Notes on a three-helix minibinder for a chitin-binding type-4 domain protein

A phenylalanine, third residue from the end of the target, sits in a tail crowded with arginines, and the binder has to deal with both: a greasy aromatic ring and the positive charge around it. The target is a chitin-binding type-4 domain-containing protein from Sordariomycetes. Everything below, poses and outcomes alike, is computed from models and has not been measured at the bench.

Target sequence: MFAKTFTLASLATFASAHMLMNNPVPFGKSTLNNAPLDASGSDFPCKMREGTYDLQGASNVYAQGSTQQLSFTGQAVHGGGSCQISITTDENPDKNSVWKVIKSIEGGCPAKGQEGNMGGDPNAEDPYKYSYTIPKELAAGKYTLAWTWFNKVGNREMYMNCAPLEVTGSGGSKDHLSSLPDMFVANIGNNCGTEPDKDVQFPSPGDDVDRFNGATEAWAKPTGSCPAGSGSGSGGSACHVSACHAPTTTATPATPSYGSGDGSESGNGSGSGDGTESGGDSGSGSPSGGFAAGTACTSEGEWNCIGGSSFQRCASGAWTATQQLSGGVSCTPGQAADIGLTAKRGLRAMRRVTRFRA

Starting binder, 77 residues: GETLSERLQRKFEELVEEALEEVEEDEELSDDEKEELKEEIEDVKDQFKYYFPQKTNDKEMEQEFDIHKKQLKALMQ

Folding the sequences together gives this model.
Amino acid sequence: MFAKTFTLASLATFASAHMLMNNPVPFGKSTLNNAPLDASGSDFPCKMREGTYDLQGASNVYAQGSTQQLSFTGQAVHGGGSCQISITTDENPDKNSVWKVIKSIEGGCPAKGQEGNMGGDPNAEDPYKYSYTIPKELAAGKYTLAWTWFNKVGNREMYMNCAPLEVTGSGGSKDHLSSLPDMFVANIGNNCGTEPDKDVQFPSPGDDVDRFNGATEAWAKPTGSCPAGSGSGSGGSACHVSACHAPTTTATPATPSYGSGDGSESGNGSGSGDGTESGGDSGSGSPSGGFAAGTACTSEGEWNCIGGSSFQRCASGAWTATQQLSGGVSCTPGQAADIGLTAKRGLRAMRRVTRFRA
Amino acid sequence: GETLSERLQRKFEELVEEALEEVEEDEELSDDEKEELKEEIEDVKDQFKYYFPQKTNDKEMEQEFDIHKKQLKALMQ
Repeated sequence: MFAKTFTLASLATFASAHMLMNNPVPFGKSTLNNAPLDASGSDFPCKMREGTYDLQGASNVYAQGSTQQLSFTGQAVHGGGSCQISITTDENPDKNSVWKVIKSIEGGCPAKGQEGNMGGDPNAEDPYKYSYTIPKELAAGKYTLAWTWFNKVGNREMYMNCAPLEVTGSGGSKDHLSSLPDMFVANIGNNCGTEPDKDVQFPSPGDDVDRFNGATEAWAKPTGSCPAGSGSGSGGSACHVSACHAPTTTATPATPSYGSGDGSESGNGSGSGDGTESGGDSGSGSPSGGFAAGTACTSEGEWNCIGGSSFQRCASGAWTATQQLSGGVSCTPGQAADIGLTAKRGLRAMRRVTRFRA
Repeated sequence: GETLSERLQRKFEELVEEALEEVEEDEELSDDEKEELKEEIEDVKDQFKYYFPQKTNDKEMEQEFDIHKKQLKALMQ
């Protein structure tokens, strides 16, 4: 069943620069790309498209009151930013659906301690995990969950992935959602925005809030015309003490861990192909699959490009471990005295920027 | 004074800032093209920040700086 022939269909280079939620398991995986919502809002919510709400095996069944893990695939974390987890009672949400926040993360989502991206591999595991709790007051039943993210660095964007949610338990009420704040919506043509290079502070983050960016100068309130009612509690423009009675000291001191989401080139990228992935096992020492780190080499300073996307270097008589190129750059496969790098933008409308002299 | 590690990090940050400024000031790129290229430049910066601290001697540091500088150059050309 598994064993995927890798048909990640000719991913455009900027698809590789983004993030996907992988837990909870999202709807419509076969058509879900890692791009943000369209800046016009035309695909809000959930990246609306044909097949948006197809389960494709997705099942997230969680007990009332339970703590669950949020996790991601990708390396283009754009310095992190702010995330929310929100729930609607609609099983097939549309632009009129009401979304209520059950978790806010202000700063450090989907990665902590990063000034930009962790790398360019869209299929790498993001080592940062987050937690959220299913309200015990919420009735058992079917819901839709959304992860939303407002990136700190890069374009002003809103990311949204949606997943089926089934809550188990007894008691509680679906009306409990009415006591929670509305999901924050910005950057999608709605006259509400976020400041560049800042972690947005949500006007109404709710009661379950983590803050993983300790620098107060790194935070900013939303910009533009963000209607007070866009968050149910409309906590005002300034988060006064009552709206900010959320934990002022709940930041867990995270030891930053640079996951080694790195030189796994010895794996092949593909994890998900049909049949057996070829080349992987025999790649140790093979020029086409790369050399095992430490394999002897005689041409000091020589490069080996592997698959167009990663490289090794002959250093001090031995091949280095494989290291990935950034997602926007490719190399010519094979060994060479000088690594031939080109931009992946393809035949392009973009013109060479002629003044850069590095 | 400034160590080699600190100097190479500072120099790389300066190269990134210069590249981003050139993209922003470019009069022939569309807003969408500028956005895409800036994201690609940030990807190179982030790779540098991930890999560079793992290097422990001067030669390795200079090699890491060099390959990331080459990546920026490729994007700008």

That phenylalanine is the target's F356. In the starting model, the binder's helix 1 leans on it through E18, A19 and E22, and M76 reaches it from the end of helix 3. Around it, the binder's E25 pairs with the target's R355, and E28 with R351. Farther along, helices 2 and 3 meet a polar target loop, Q323 to G328, while the binder's I67 rests on the target's W303, F311 and I339. This starting design is the first current lead.

The first design carries K49Y + E64L. The pair is predicted to hurt binding, so the current lead stays. K49, on helix 2, has no lasting contact with the target before or after. E64, on helix 3, hydrogen-bonds to the target's Q323; L64 only grazes it. The binder shifts, and its D66 gains a salt bridge with R313. A likely reason for the loss is that leucine cannot hydrogen-bond to Q323, though K49Y is not tested apart from it.

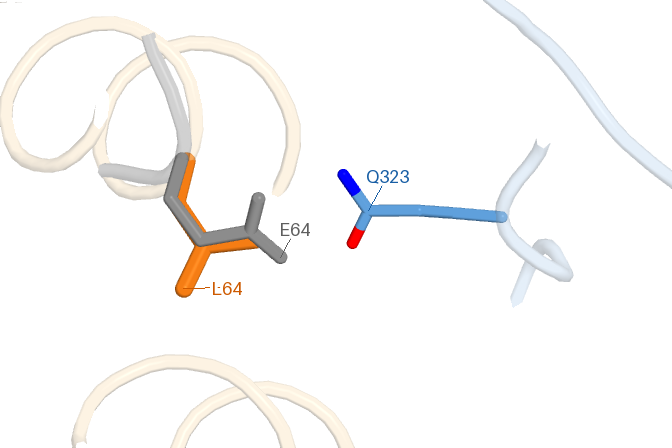
E64L on the binder, old side chain in gray, new one in orange, with the target's Q323 in blue. The close-ups each come from a single predicted structure, whose polar contacts are dashed; the text goes by what most predictions agree on, which may be fewer bonds.

The next design carries E39S + Q47N. Within the binder, this pair is predicted to increase affinity for the target, and the design becomes the current lead. Both sites are on helix 2. E39 hydrogen-bonds to the target's N155 but lies near E157, which has the same charge; S39 touches nothing steadily. Q47 hydrogen-bonds through its side chain to the backbone of L325 and S326, whereas N47 bonds to K112 and the backbone of Q324, still resting on S326. Elsewhere, V44 now rests on S326, Y51 bonds to the backbone of Q324, and K55 bonds to Q323. Relief from the like charge at E157 may contribute, but the two edits are not separated.

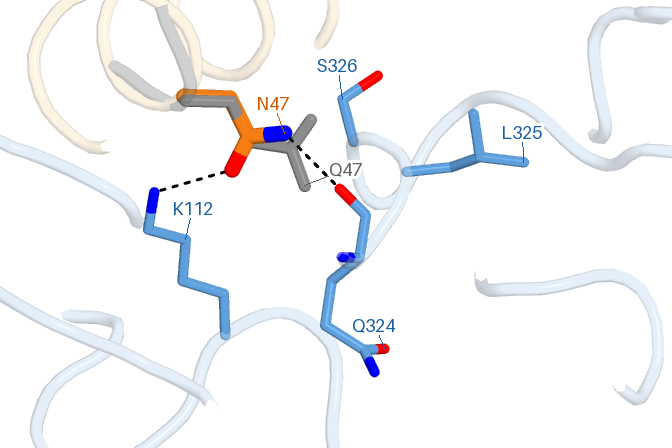
Q47N on the binder, with the target's K112, Q324, L325 and S326.

On the new lead comes L29F + E36R. From what the model says, the pair likely has no effect on binding, and the lead is kept. L29, in the loop after helix 1, brushes R351 and V353; F29 settles against R352 instead. E36, on helix 2, has a marginal contact with the target's R345, and R36 has none, plausibly because two arginines repel. The binder's L37 also leaves R345, and K55 loses its bond to Q323.

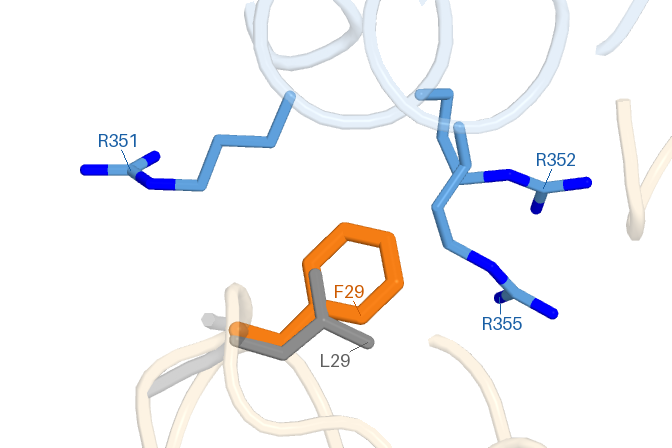
L29F on the binder, with the target's R351, R352 and R355.

Y51K + Q71F, applied to this binder, is predicted to yield a much looser binder of the target. The lead stays. Y51, on helix 2, rests on Q323 and hydrogen-bonds to the backbone of Q324; K51 scarcely meets Q323. Q71, on helix 3, rests on L325 and V329 while its side chain bonds to S326, both backbone and side chain. F71 lies against F311, L325, S326 and L341, and the binder adopts a different pose. Phenylalanine cannot make the hydrogen bonds that Q71 made, which may explain part of the large drop; how much belongs to Y51K is unknown.

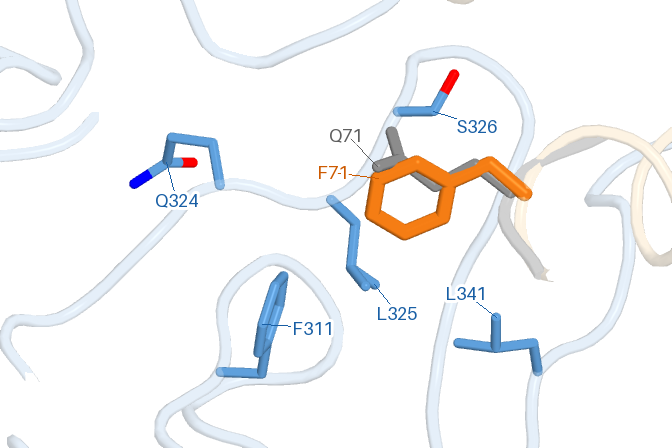
Q71F on the binder, with the target's F311, Q324, L325, S326 and L341.

V23I + D43N follows. The change is predicted to hurt binding, and the lead is unchanged. V23, on helix 1, has a slight contact with V353 that I23 loses. D43, on helix 2, lightly touches S326 and G327; N43 touches these and N117, just as lightly. The larger differences are elsewhere: E36 gains a salt bridge with R345, but E22 loses its own with R355, L37 leaves R345, and Q71 loses its bond to S326. These losses, rather than anything at the edited sites, are the likelier explanation.

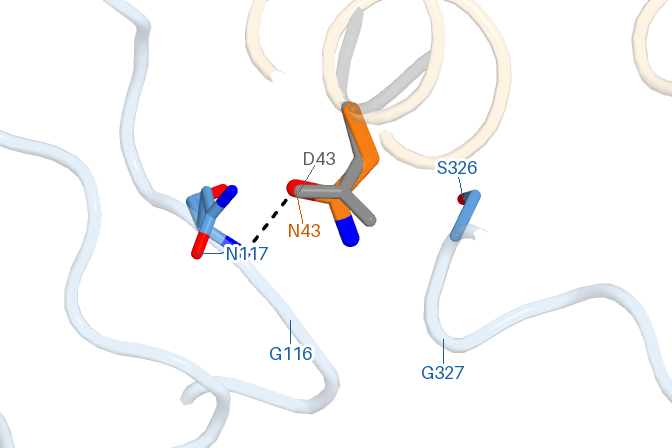
D43N on the binder, with the target's G116, N117, S326 and G327.

Within the binder, V23M + K70M is predicted not to alter affinity for the target, so the lead holds. M23, like I23, loses the slight contact with V353. K70, on helix 3, brushes L341, and M70 brushes W303, I339 and L341. As the pose shifts, the salt bridge to R355 passes from E22 to E25, E36 pairs with R345, and the backbone of L75 bonds to R348, while L37 leaves R345. Since R355 keeps an acidic partner, the gains and losses may simply balance.

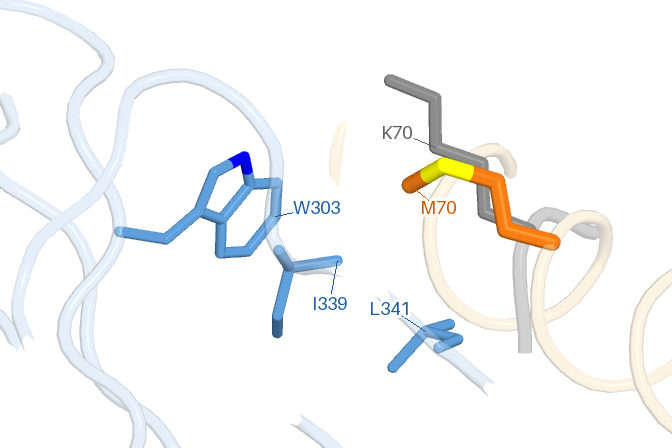
K70M on the binder, with the target's W303, I339 and L341.

Then E22Y + M76D. From what the model says, this pair likely diminishes binding, and the lead remains. E22, on helix 1, rests on R355 and F356 and forms a salt bridge with R355; Y22 keeps the packing without the salt bridge. M76, near the end of helix 3, rests on V353 and F356, but D76 only on F356. L37 moves from R345 to R348, the backbone of Q77 bonds to that of A349, and E18 leaves F356. A small charged aspartate is probably a poor match for the greasy surface at 76, although E22Y may share the blame.

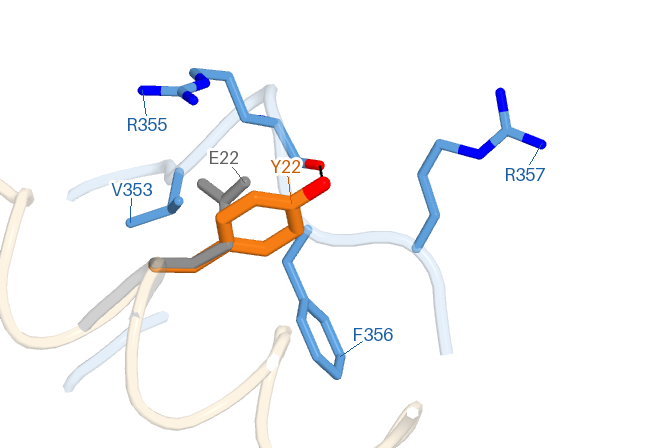
E22Y on the binder, with the target's V353, R355, F356 and R357.

A19G + S39R, applied to this binder, is predicted to yield a binder equivalent to the current lead, which is kept. A19, on helix 1, rests on F356, and G19 hardly reaches it. At position 39, on helix 2, neither serine nor arginine holds a lasting contact. Alanine's side chain is a single methyl group, so there may be little to lose by removing it.

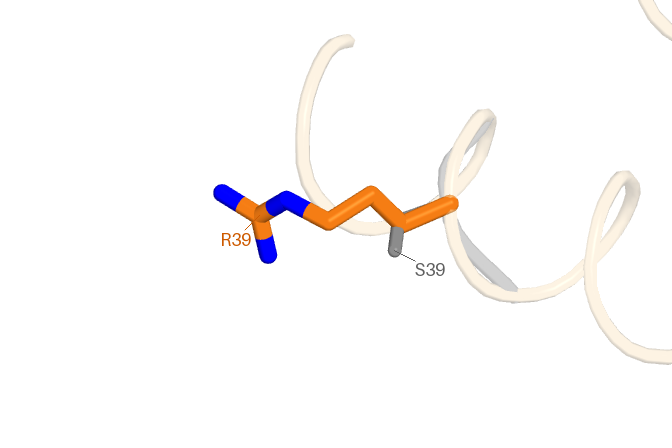
S39R on the binder, with no target residue close enough to be drawn.

E28D + E42D comes next. The change is predicted to help binding, and the design takes over as the current lead. E28, in the loop after helix 1, rests on the target's R351 and forms a salt bridge with it; with D28, that is replaced by a hydrogen bond from the binder's own backbone to R351. Position 42, on helix 2, has no lasting contact either way. L37 moves from R345 to R348, and M76 lets go of V353. These contacts do not plainly explain the gain, and neither edit can be credited alone.

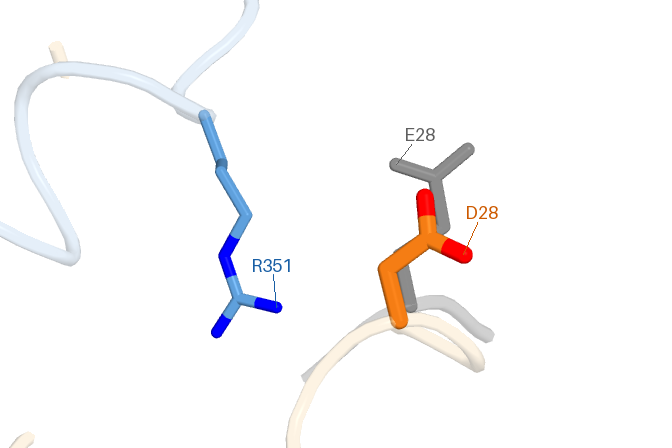
E28D on the binder, with the target's R351.

Q63R + A74V starts from that lead. Within the binder, the pair is predicted not to alter affinity, and the lead stays. Both sites are on helix 3. Q63 rests on R313; R63 does too, despite carrying the same charge. The binder's E60 now forms a salt bridge with R313, which may offset the repulsion. A74 and V74 both rest on L341 and T342.

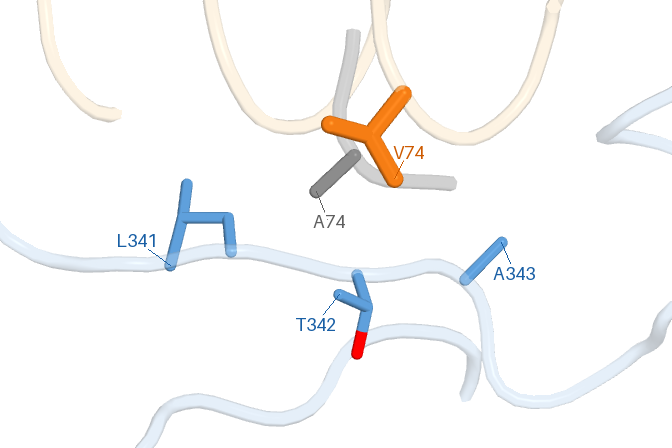
A74V on the binder, with the target's L341, T342 and A343.

N57T + M76Q returns to the end of helix 3. From what the model says, it likely diminishes binding; the lead is unchanged. Position 57, in a loop, makes no lasting contact before or after. M76 rests on F356, while Q76 loses that packing and bonds to R348 through its backbone. N47 gains a bond to S326 and L75 rests on A343, but A19 leaves F356, and N47 and Y51 both lose their bonds to the backbone of Q324. Polar glutamine is likely a weaker partner for phenylalanine than methionine is.

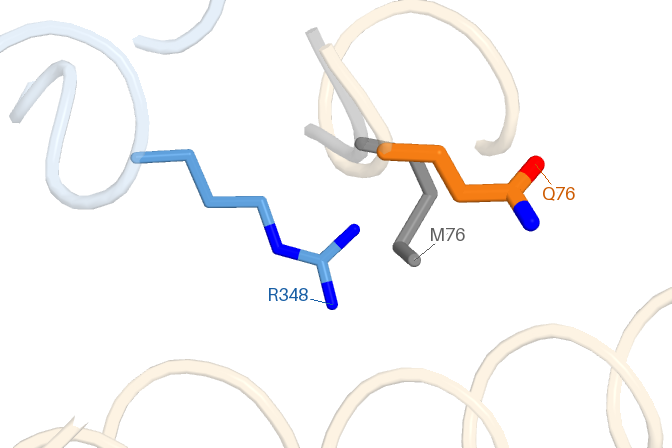
M76Q on the binder, with the target's R348.

K11R + E40L, applied to this binder, is predicted to yield a binder on a par with the current lead, which stays. Position 11, on helix 1, has no lasting contact as lysine or arginine. E40, on helix 2, rests on G328 and R345; L40 keeps G328 and trades R345 for L347. D43 gains hydrogen bonds to N155 and packs against it, while L37 leaves R348 and K49 loses its salt bridge with D210. Leucine's greasy contact with L347 may make up for leaving R345.

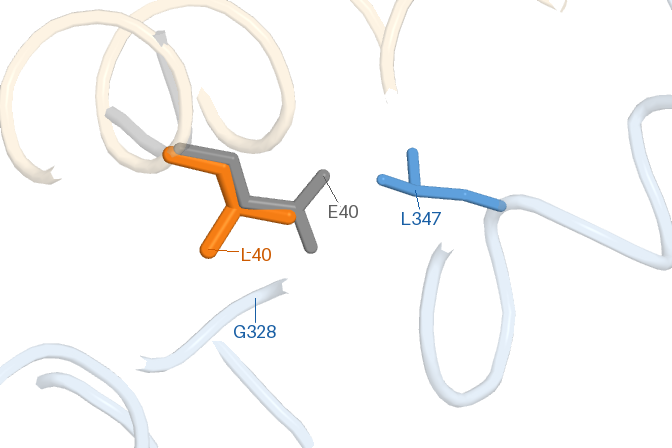
E40L on the binder, with the target's G328 and L347.

L29I + M76F is predicted to be neutral for binding, and the lead is kept. L29 brushes R348 and R351, and I29 has no steady contact. At 76, methionine and phenylalanine both rest on F356, and L37 leaves R348. Phenylalanine is also large and nonpolar, which probably lets it stand in for methionine.

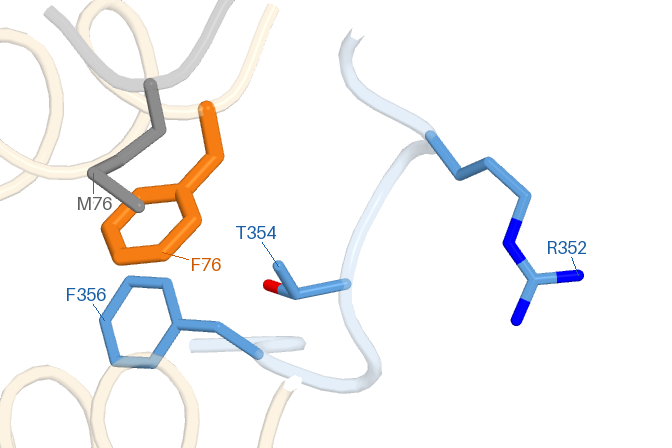
M76F on the binder, with the target's R352, T354 and F356.

In E35Y + D43L, both sites are on helix 2. Within the binder, this pair is predicted to decrease affinity for the target, so the lead stands. E35 makes no lasting contact, yet Y35 rests on H18, A76, G120, D121 and P122 and bonds to the backbone of H18, Q75 and A76. D43 pairs with K112, rests on S326 and bonds to the backbone of G327; L43 rests only on N33 and G327. The pose is different. Leucine has no charge to offer K112, a plausible cost that the new tyrosine contacts do not appear to repay.

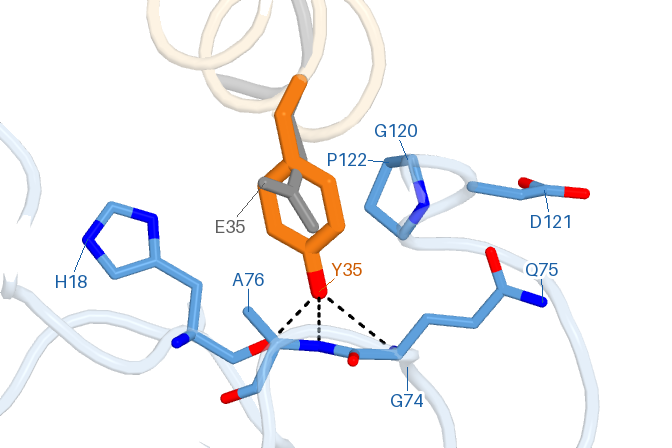
E35Y on the binder, with the target's H18, G74, Q75, A76, G120, D121 and P122.

The overall best is therefore the lead carrying E39S, Q47N, E28D and E42D, predicted to bind far better than the start.

Final binder: GETLSERLQRKFEELVEEALEEVEEDEDLSDDEKEELKSEIDDVKDNFKYYFPQKTNDKEMEQEFDIHKKQLKALMQ

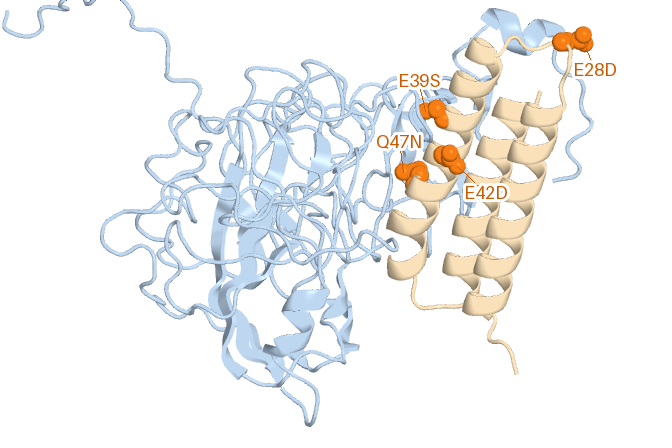
The whole final complex, target in pale blue and binder in pale orange, with the side chains that differ from the start as orange spheres.

What does this target want from a binder? Around F356, the predictions favor a large nonpolar residue at 76: methionine and phenylalanine come out level, while aspartate and glutamine appear only in weaker pairs. L15, A19 and L72 also rest on F356, though glycine at 19 costs nothing visible. Against the loop from Q323 to S326, they favor side chains that can hydrogen-bond: glutamate at 64, asparagine at 47, tyrosine at 51 and glutamine at 71. The losses at 64, 51 and 71 all came in pairs, so each is a lead rather than a proof. Aspartate at 43, facing K112, looks worth keeping, since asparagine and leucine there both fell in weaker designs. The basic tail gives acidic residues natural partners, such as E33 with R351 and E36 with R345, but arginine at 36 came out level, so that one is not essential. I67, on W303, F311 and I339, looks central but was never varied. Positions 40 and 74 seem tolerant. The main things to avoid are polar or charged residues at 76, and greasy replacements where the loop is being held by hydrogen bonds.